# A minibinder interface with a UVR domain-containing protein

The target is a UVR domain-containing protein.

Target sequence: MTDRTRLEQRLAWALHGIRQSWGYADSARQVLDQLADAFPGEVEAAARISHLEGELRSMEFQRDTARAQLRAHIARAERKAERQ

Starting minibinder sequence: SEETVEIKATKEELVNLARLFFKGIKALVKEYKKNGESLSSDEVTDMILFLLFFGDHAIEAKKNGDEVTITISKEDHEKLIKLKNKFKKVLESQ

This is the structural model for those sequences.
Amino acid sequence: MTDRTRLEQRLAWALHGIRQSWGYADSARQVLDQLADAFPGEVEAAARISHLEGELRSMEFQRDTARAQLRAHIARAERKAERQ
Amino acid sequence: SEETVEIKATKEELVNLARLFFKGIKALVKEYKKNGESLSSDEVTDMILFLLFFGDHAIEAKKNGDEVTITISKEDHEKLIKLKNKFKKVLESQ
Repeated sequence: MTDRTRLEQRLAWALHGIRQSWGYADSARQVLDQLADAFPGEVEAAARISHLEGELRSMEFQRDTARAQLRAHIARAERKAERQ
Repeated sequence: SEETVEIKATKEELVNLARLFFKGIKALVKEYKKNGESLSSDEVTDMILFLLFFGDHAIEAKKNGDEVTITISKEDHEKLIKLKNKFKKVLESQ
């Protein structure tokens, strides 16, 4: 999946979240095509930034999951100790 | 190091900003192709990223009682205001 395709999907999802009052909003592809016609490098830069932000969120989720697992382990050990 | 501001926004306000940006982008691209000076390359990247930003926060607001508190850098807030004003101006001239 290309960075441009990823940006289109992200923007389409964002537009879906807001289009209730929009009703007839241009598709994400149409807006990006209009911008890319004159500014292809800038659309590519936005696509790359959006991709890297997604990678960062994935890494943060993995870290938070590991921390939650550690907290659960500690809590189980503490409950076991309290039964004595 | 980076100075930030906190802004309370409703889903409705975020939707209205997104609508302004969509209409403004179309108008500015049309004007740029005709006249060549209404839109810089830095602004193009920023306006795309702001659209994602509005959408993400509108989704969050919908989940949390149609309101969200947004933290944004002071610099990005100034960019947002400048783009908002530019879009209003170009749409009024249509």

The structures here are computed rather than measured, so every effect on binding should be read as a prediction.

## The binder's first helix and the start of its second

The first step is F22S, in the binder's first helix, where Phe22 rests against target Leu15, Trp22 and Val31. Relative to the running best, for now the starting design, the mutation makes the predicted interaction neither stronger nor weaker. Serine retains only the contact with target Trp22, which suggests that the aromatic ring is dispensable. The starting design stays in place.

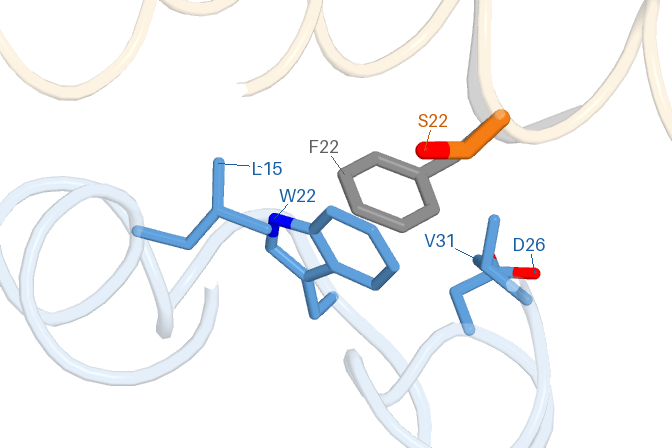
F22S near target Leu15, Trp22 and Val31, with the old side chain gray, the new one orange and target residues blue. Dashes in these pictures mark polar contacts in a single prediction; the text goes by what most predictions agree on, which may be fewer bonds.

S41R changes a serine in the binder's second helix that lies against target Glu42. The variant's computed affinity is seemingly about the same as that of the running best. Arginine keeps the contact and adds a salt bridge to Glu42, but the cost of desolvating and ordering a long, charged side chain may cancel the gain. Binder Ser41 stays.

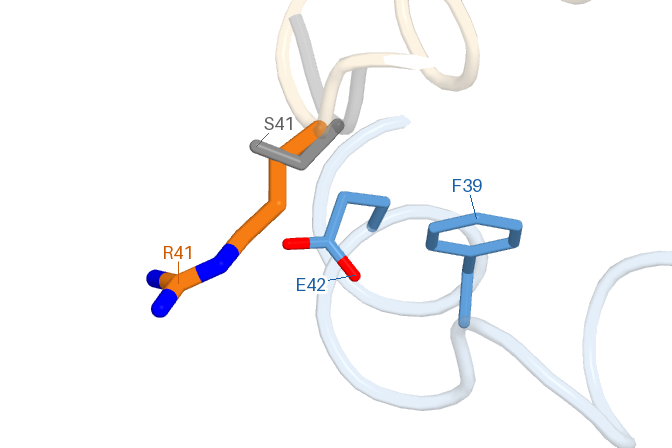
S41R beside target Phe39 and Glu42.

One turn along, V44A trims a valine nestled among target Leu35, Phe39 and Glu42. The change is predicted to hurt binding and is dropped. The variant cannot be placed reliably on the target, so its contacts are unknown. Removing valine's branches probably leaves a gap in a largely hydrophobic patch.

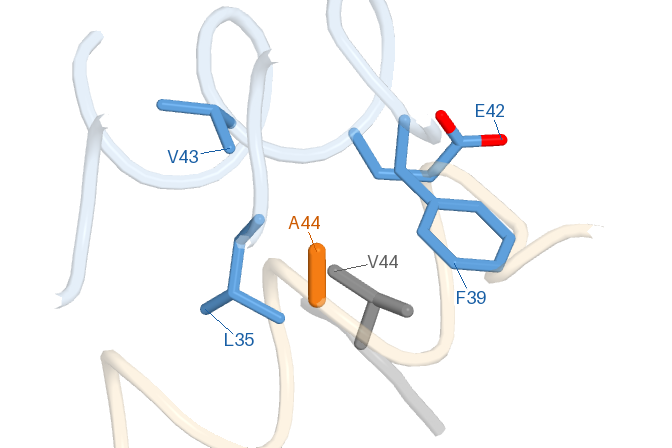
V44A, laid onto the earlier design's pose, with target Leu35, Phe39, Glu42 and Val43.

F22V returns to the binder phenylalanine that meets target Leu15, Trp22 and Val31. Modelled binding strength seems level with the running best. Valine only grazes Leu15 and Val31. Phe22 is retained, but since both a small polar residue and a branched hydrophobic one can stand in for it, its packing appears to contribute little.

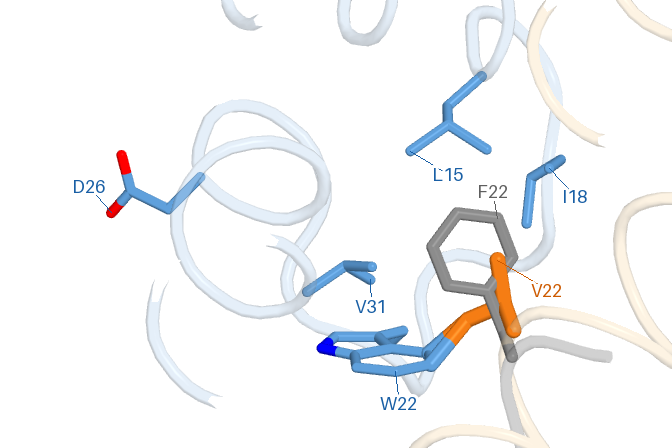
F22V among target Leu15, Ile18, Trp22 and Val31.

Farther along the binder's first helix, Y32L replaces a tyrosine that leans on target Ala38 and Phe39. The predicted effect on binding is negative, and no dependable bound arrangement emerges. Leucine is hydrophobic too, so what it lacks may be the reach and flat face of the ring. The tyrosine is kept.

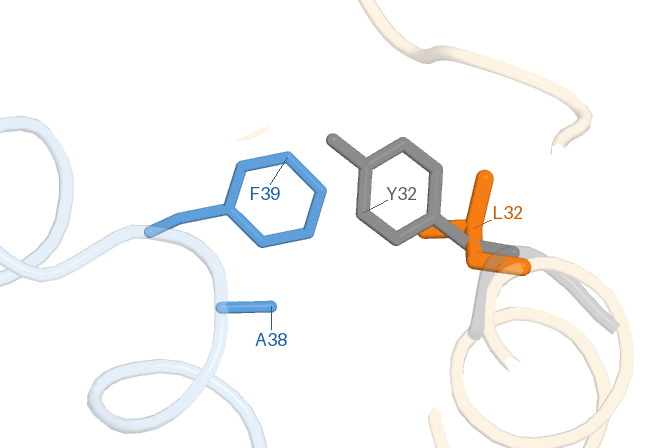
Y32L next to target Ala38 and Phe39.

R19N alters binder Arg19, a first-helix residue with no persistent target contact. Relative to the running best, it leaves the computed interaction about as strong as before and is not adopted. Asparagine finds no steady partner either, so the positive charge seems unimportant in this design.

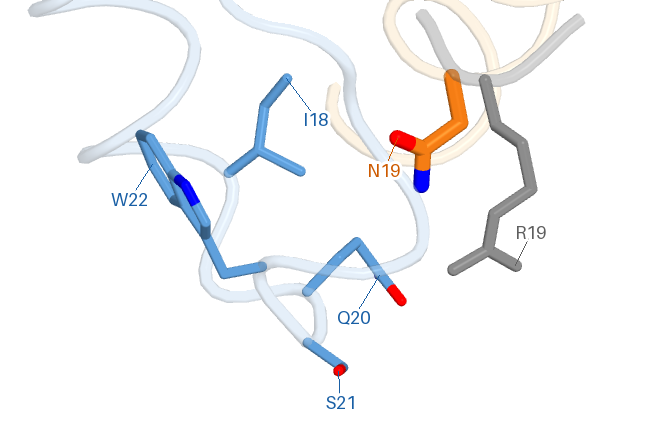
R19N near target Ile18, Gln20, Ser21 and Trp22.

V44N puts an amide where the binder's valine touches target Leu35, Phe39 and Glu42. The variant's predicted affinity is seemingly lower than that of the running best, and its position on the target is uncertain. Asparagine is close to valine in size, but burying its polar groups against leucine and phenylalanine would likely leave their hydrogen bonds unsatisfied.

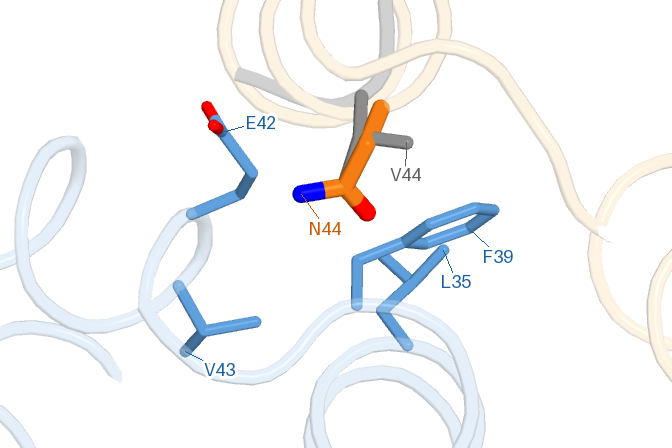
V44N with target Leu35, Phe39, Glu42 and Val43.

V44S swaps the same valine for serine, facing the same target residues. This change hurts modelled binding, again without a trustworthy complex. Alanine, asparagine and serine all offer less nonpolar surface than valine, which is the simplest inference covering their shared outcome. Binder Val44 remains.

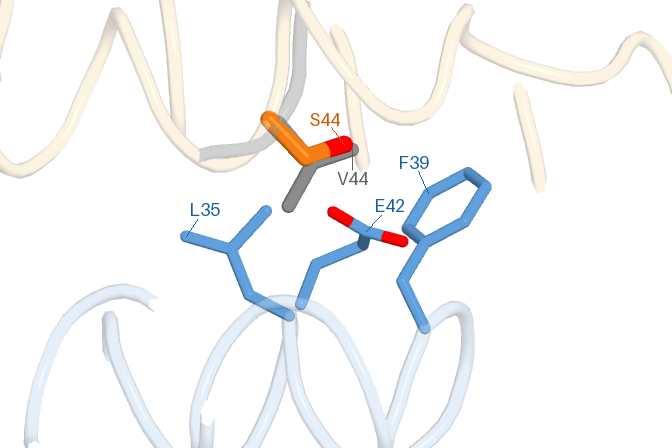
V44S with target Leu35, Phe39 and Glu42.

## The middle of the second helix and the interface edges

L49M exchanges a leucine in the binder's second helix, in contact with target Ala46 and Ile49, for flexible methionine. Predicted binding strength seems level with the running best. Methionine touches only Ile49, and binder Thr45 loses both its hydrogen bond to the backbone of target Glu42 and its contact with Ala46. This region apparently tolerates some loosening, though the leucine is kept.

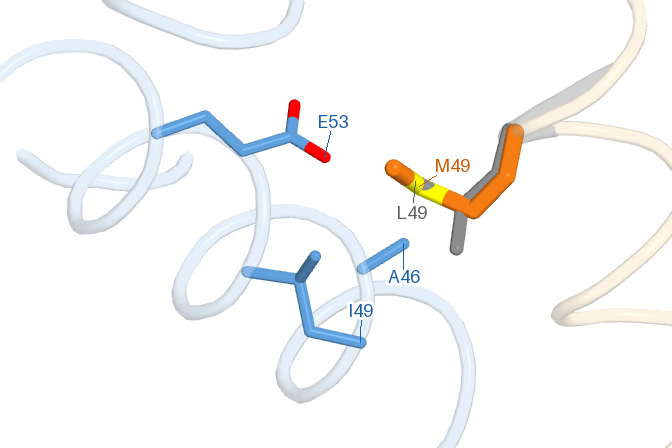
L49M beside target Ala46, Ile49 and Glu53.

R19Q tries glutamine in place of binder Arg19, which has no lasting partner on the target. The computed effect on binding is neutral. Like asparagine, glutamine makes no stable contact, as one might expect of a side chain left mostly in solvent. The arginine stays.

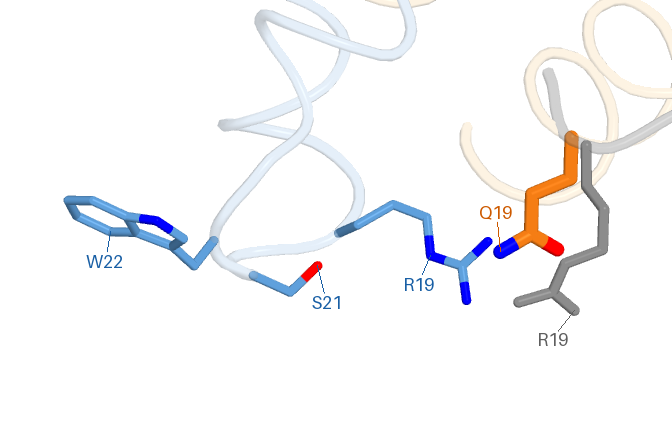
The binder's R19Q near target Arg19, Ser21 and Trp22.

I48T changes a second-helix isoleucine surrounded by target Leu7, Leu32, Leu35, Val43 and Ala46. Relative to the running best, it makes the predicted interaction weaker and is discarded. There is no reliable bound structure to inspect. Threonine preserves the branching but is shorter and carries a hydroxyl, probably a poor match for such nonpolar surroundings.

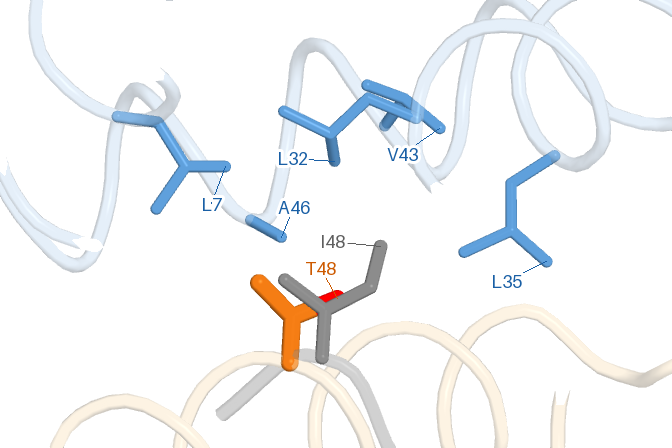
I48T among target Leu7, Leu32, Leu35, Val43 and Ala46.

In the loop between the binder's first and second helices, L39Y replaces a leucine that touches target Phe39. Seemingly, the variant's modelled affinity matches that of the running best. Tyrosine holds no steady contact, so the leucine's packing looks like a minor contribution. The mutation is not carried forward.

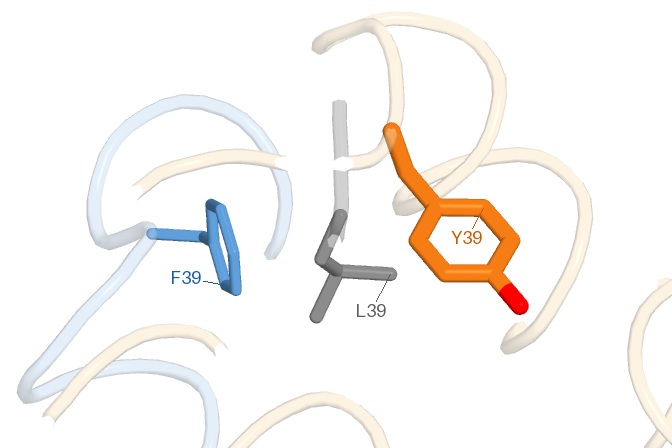
The binder's L39Y beside target Phe39.

L52W introduces tryptophan where a second-helix leucine meets target Leu7, Arg10 and Leu11. The change is expected to hurt binding, and the variant settles into no convincing position. The indole may be too bulky to fit between the binder and target helices. Binder Leu52 is retained.

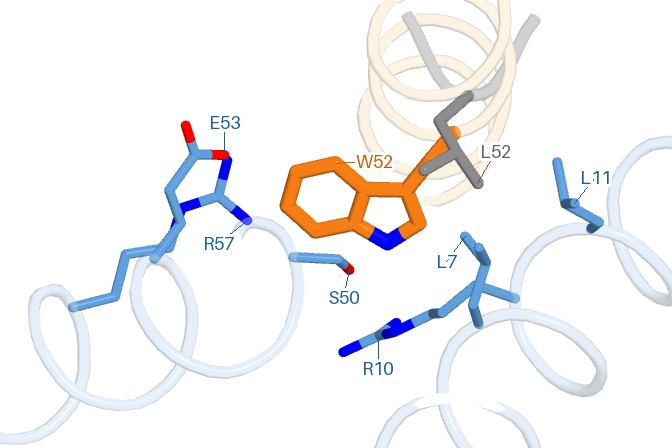
L52W with target Leu7, Arg10, Leu11, Ser50, Glu53 and Arg57.

## Charged side chains on the binder's helices

K26R alters a first-helix lysine that just brushes target Gln34. Computed binding strength seems on a par with the running best, which is still the starting design. Arginine lies against target Asp26 and forms a salt bridge with it. As with S41R, a new ion pair brings no clear predicted benefit, perhaps because water already serves these charges well.

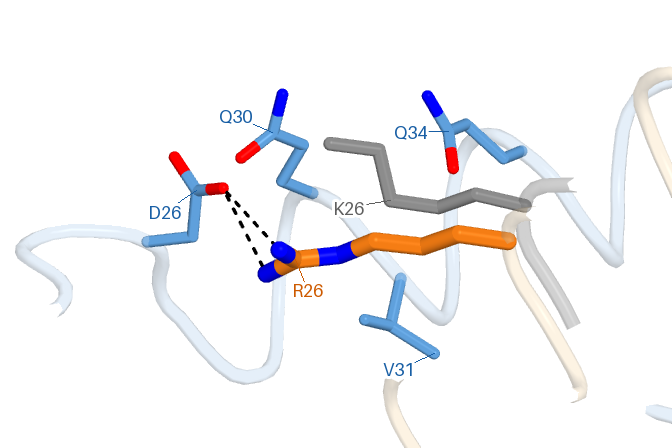
The binder's K26R near target Asp26, Gln30, Val31 and Gln34.

D56E lengthens a second-helix aspartate that forms a salt bridge with target Arg10. The predicted effect on binding is positive and large, and this variant becomes the running best. Glutamate keeps the bridge, while binder Leu52 loses contact with target Leu7. The extra methylene may let the charges meet with less strain, but the contacts alone do not explain so large a gain.

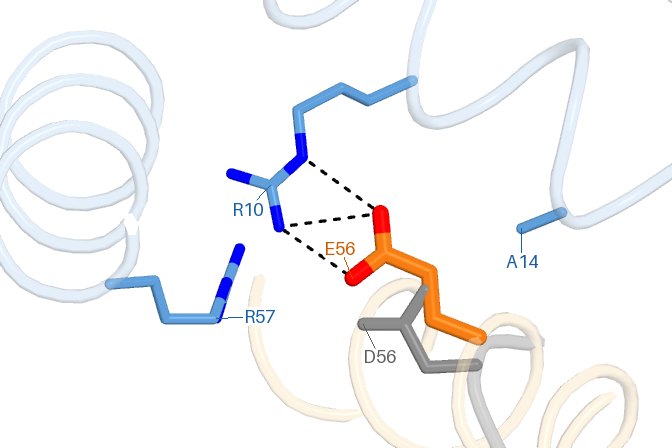
D56E with target Arg10, Ala14 and Arg57.

## The first helix against target Ile18 and Leu35

With binder Glu56 in place, A18E changes a first-helix alanine that sits against target Ile18. Relative to the running best, it makes the modelled interaction weaker and is dropped. Glutamate reaches target Leu15 as well as Ile18, and distant contacts shift. Binder Lys33 gains a salt bridge to target Asp37, binder Ser41 a hydrogen bond to target Glu42, and binder Ile59 a contact with target Ala14. Meanwhile binder Val29 leaves target Gln34 and Leu35, and Ser41 leaves target Phe39. A larger, charged group wedged against hydrophobic residues plausibly costs more than the new contacts return.

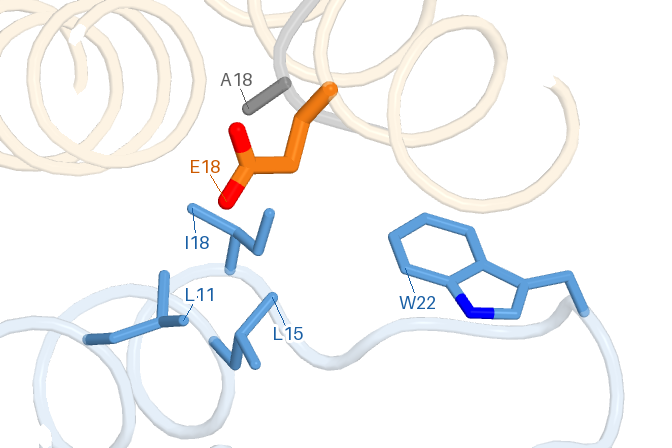
A18E among target Leu11, Leu15, Ile18 and Trp22.

V29M replaces the first-helix valine that, in the running best, contacts target Gln34 and Leu35. The variant's predicted affinity is seemingly unchanged. Methionine keeps only Leu35, so a hydrophobic contact with that leucine may be enough here. The valine stays.

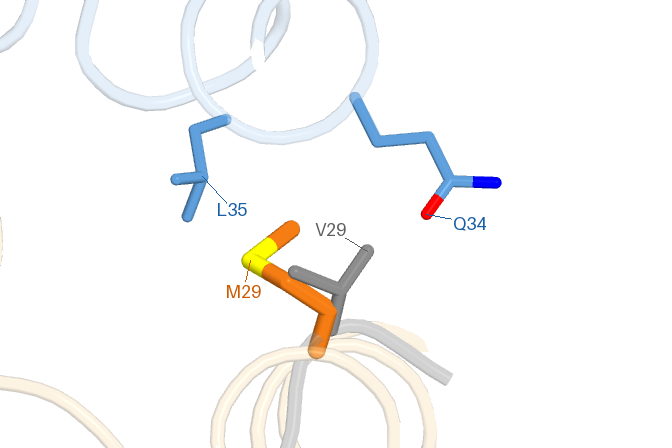
V29M beside target Gln34 and Leu35.

A18G removes the methyl group with which binder Ala18 touches target Ile18. The change helps predicted binding and joins D56E in the running best. Glycine scarcely reaches Ile18, but neighbouring binder Arg19 now rests against it. Less bulk may let the helix settle more favorably, an inference that also fits the loss with glutamate, even though glycine usually destabilizes helices.

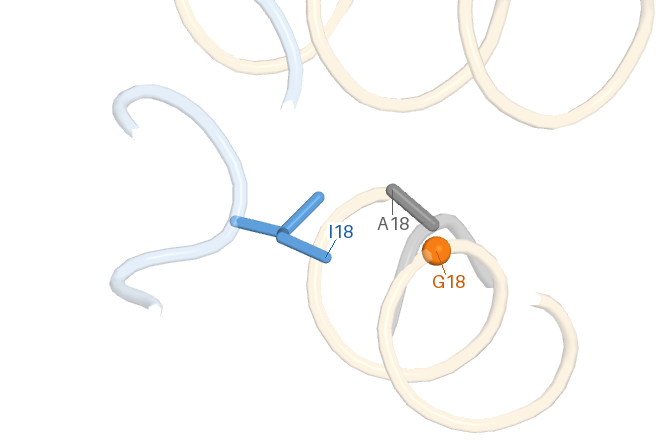
The binder's A18G next to target Ile18.

## The whole interface

The best design overall carries D56E and A18G. It is predicted to bind far better than the starting design, and its interface is modelled with confidence.

Final sequence: SEETVEIKATKEELVNLGRLFFKGIKALVKEYKKNGESLSSDEVTDMILFLLFFGEHAIEAKKNGDEVTITISKEDHEKLIKLKNKFKKVLESQ

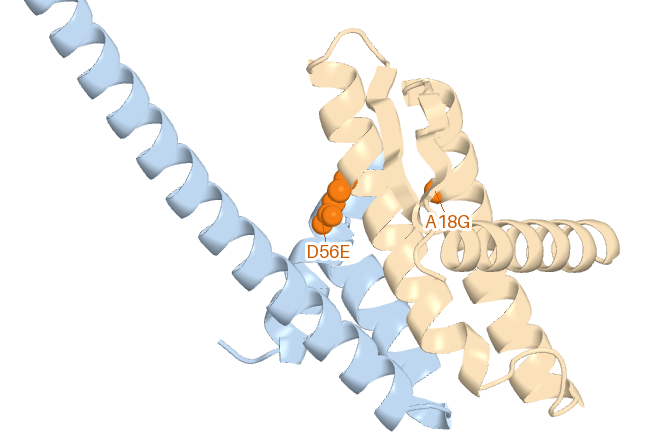
The final complex, with the target pale blue, the binder pale orange and the changes D56E and A18G as orange spheres.

The predictions favor a binder whose second helix presents closely fitted aliphatic side chains: Val44 against target Leu35 and Phe39, Ile48 in the cluster around target Leu7, Leu32 and Val43, and Leu52 against target Leu7, Arg10 and Leu11. On the first helix they prefer aromatic Tyr32 to leucine over target Ala38 and Phe39. They also favor glutamate over aspartate at binder position 56, paired with target Arg10, and minimal bulk at binder position 18, facing target Ile18. In the final model, binder Arg19 both touches that isoleucine and hydrogen-bonds to its backbone, so its earlier tolerance of substitution may no longer hold.

The predictions argue against smaller or more polar residues at binder positions 44 and 48, tryptophan at 52 and glutamate at 18. Binder positions 22, 29, 39 and 49 accept the replacements tried, and added salt bridges from 26 or 41 bring no clear computed gain. What this target appears to want is a snug hydrophobic core, an acidic partner with enough reach for its Arg10, and room around its Ile18.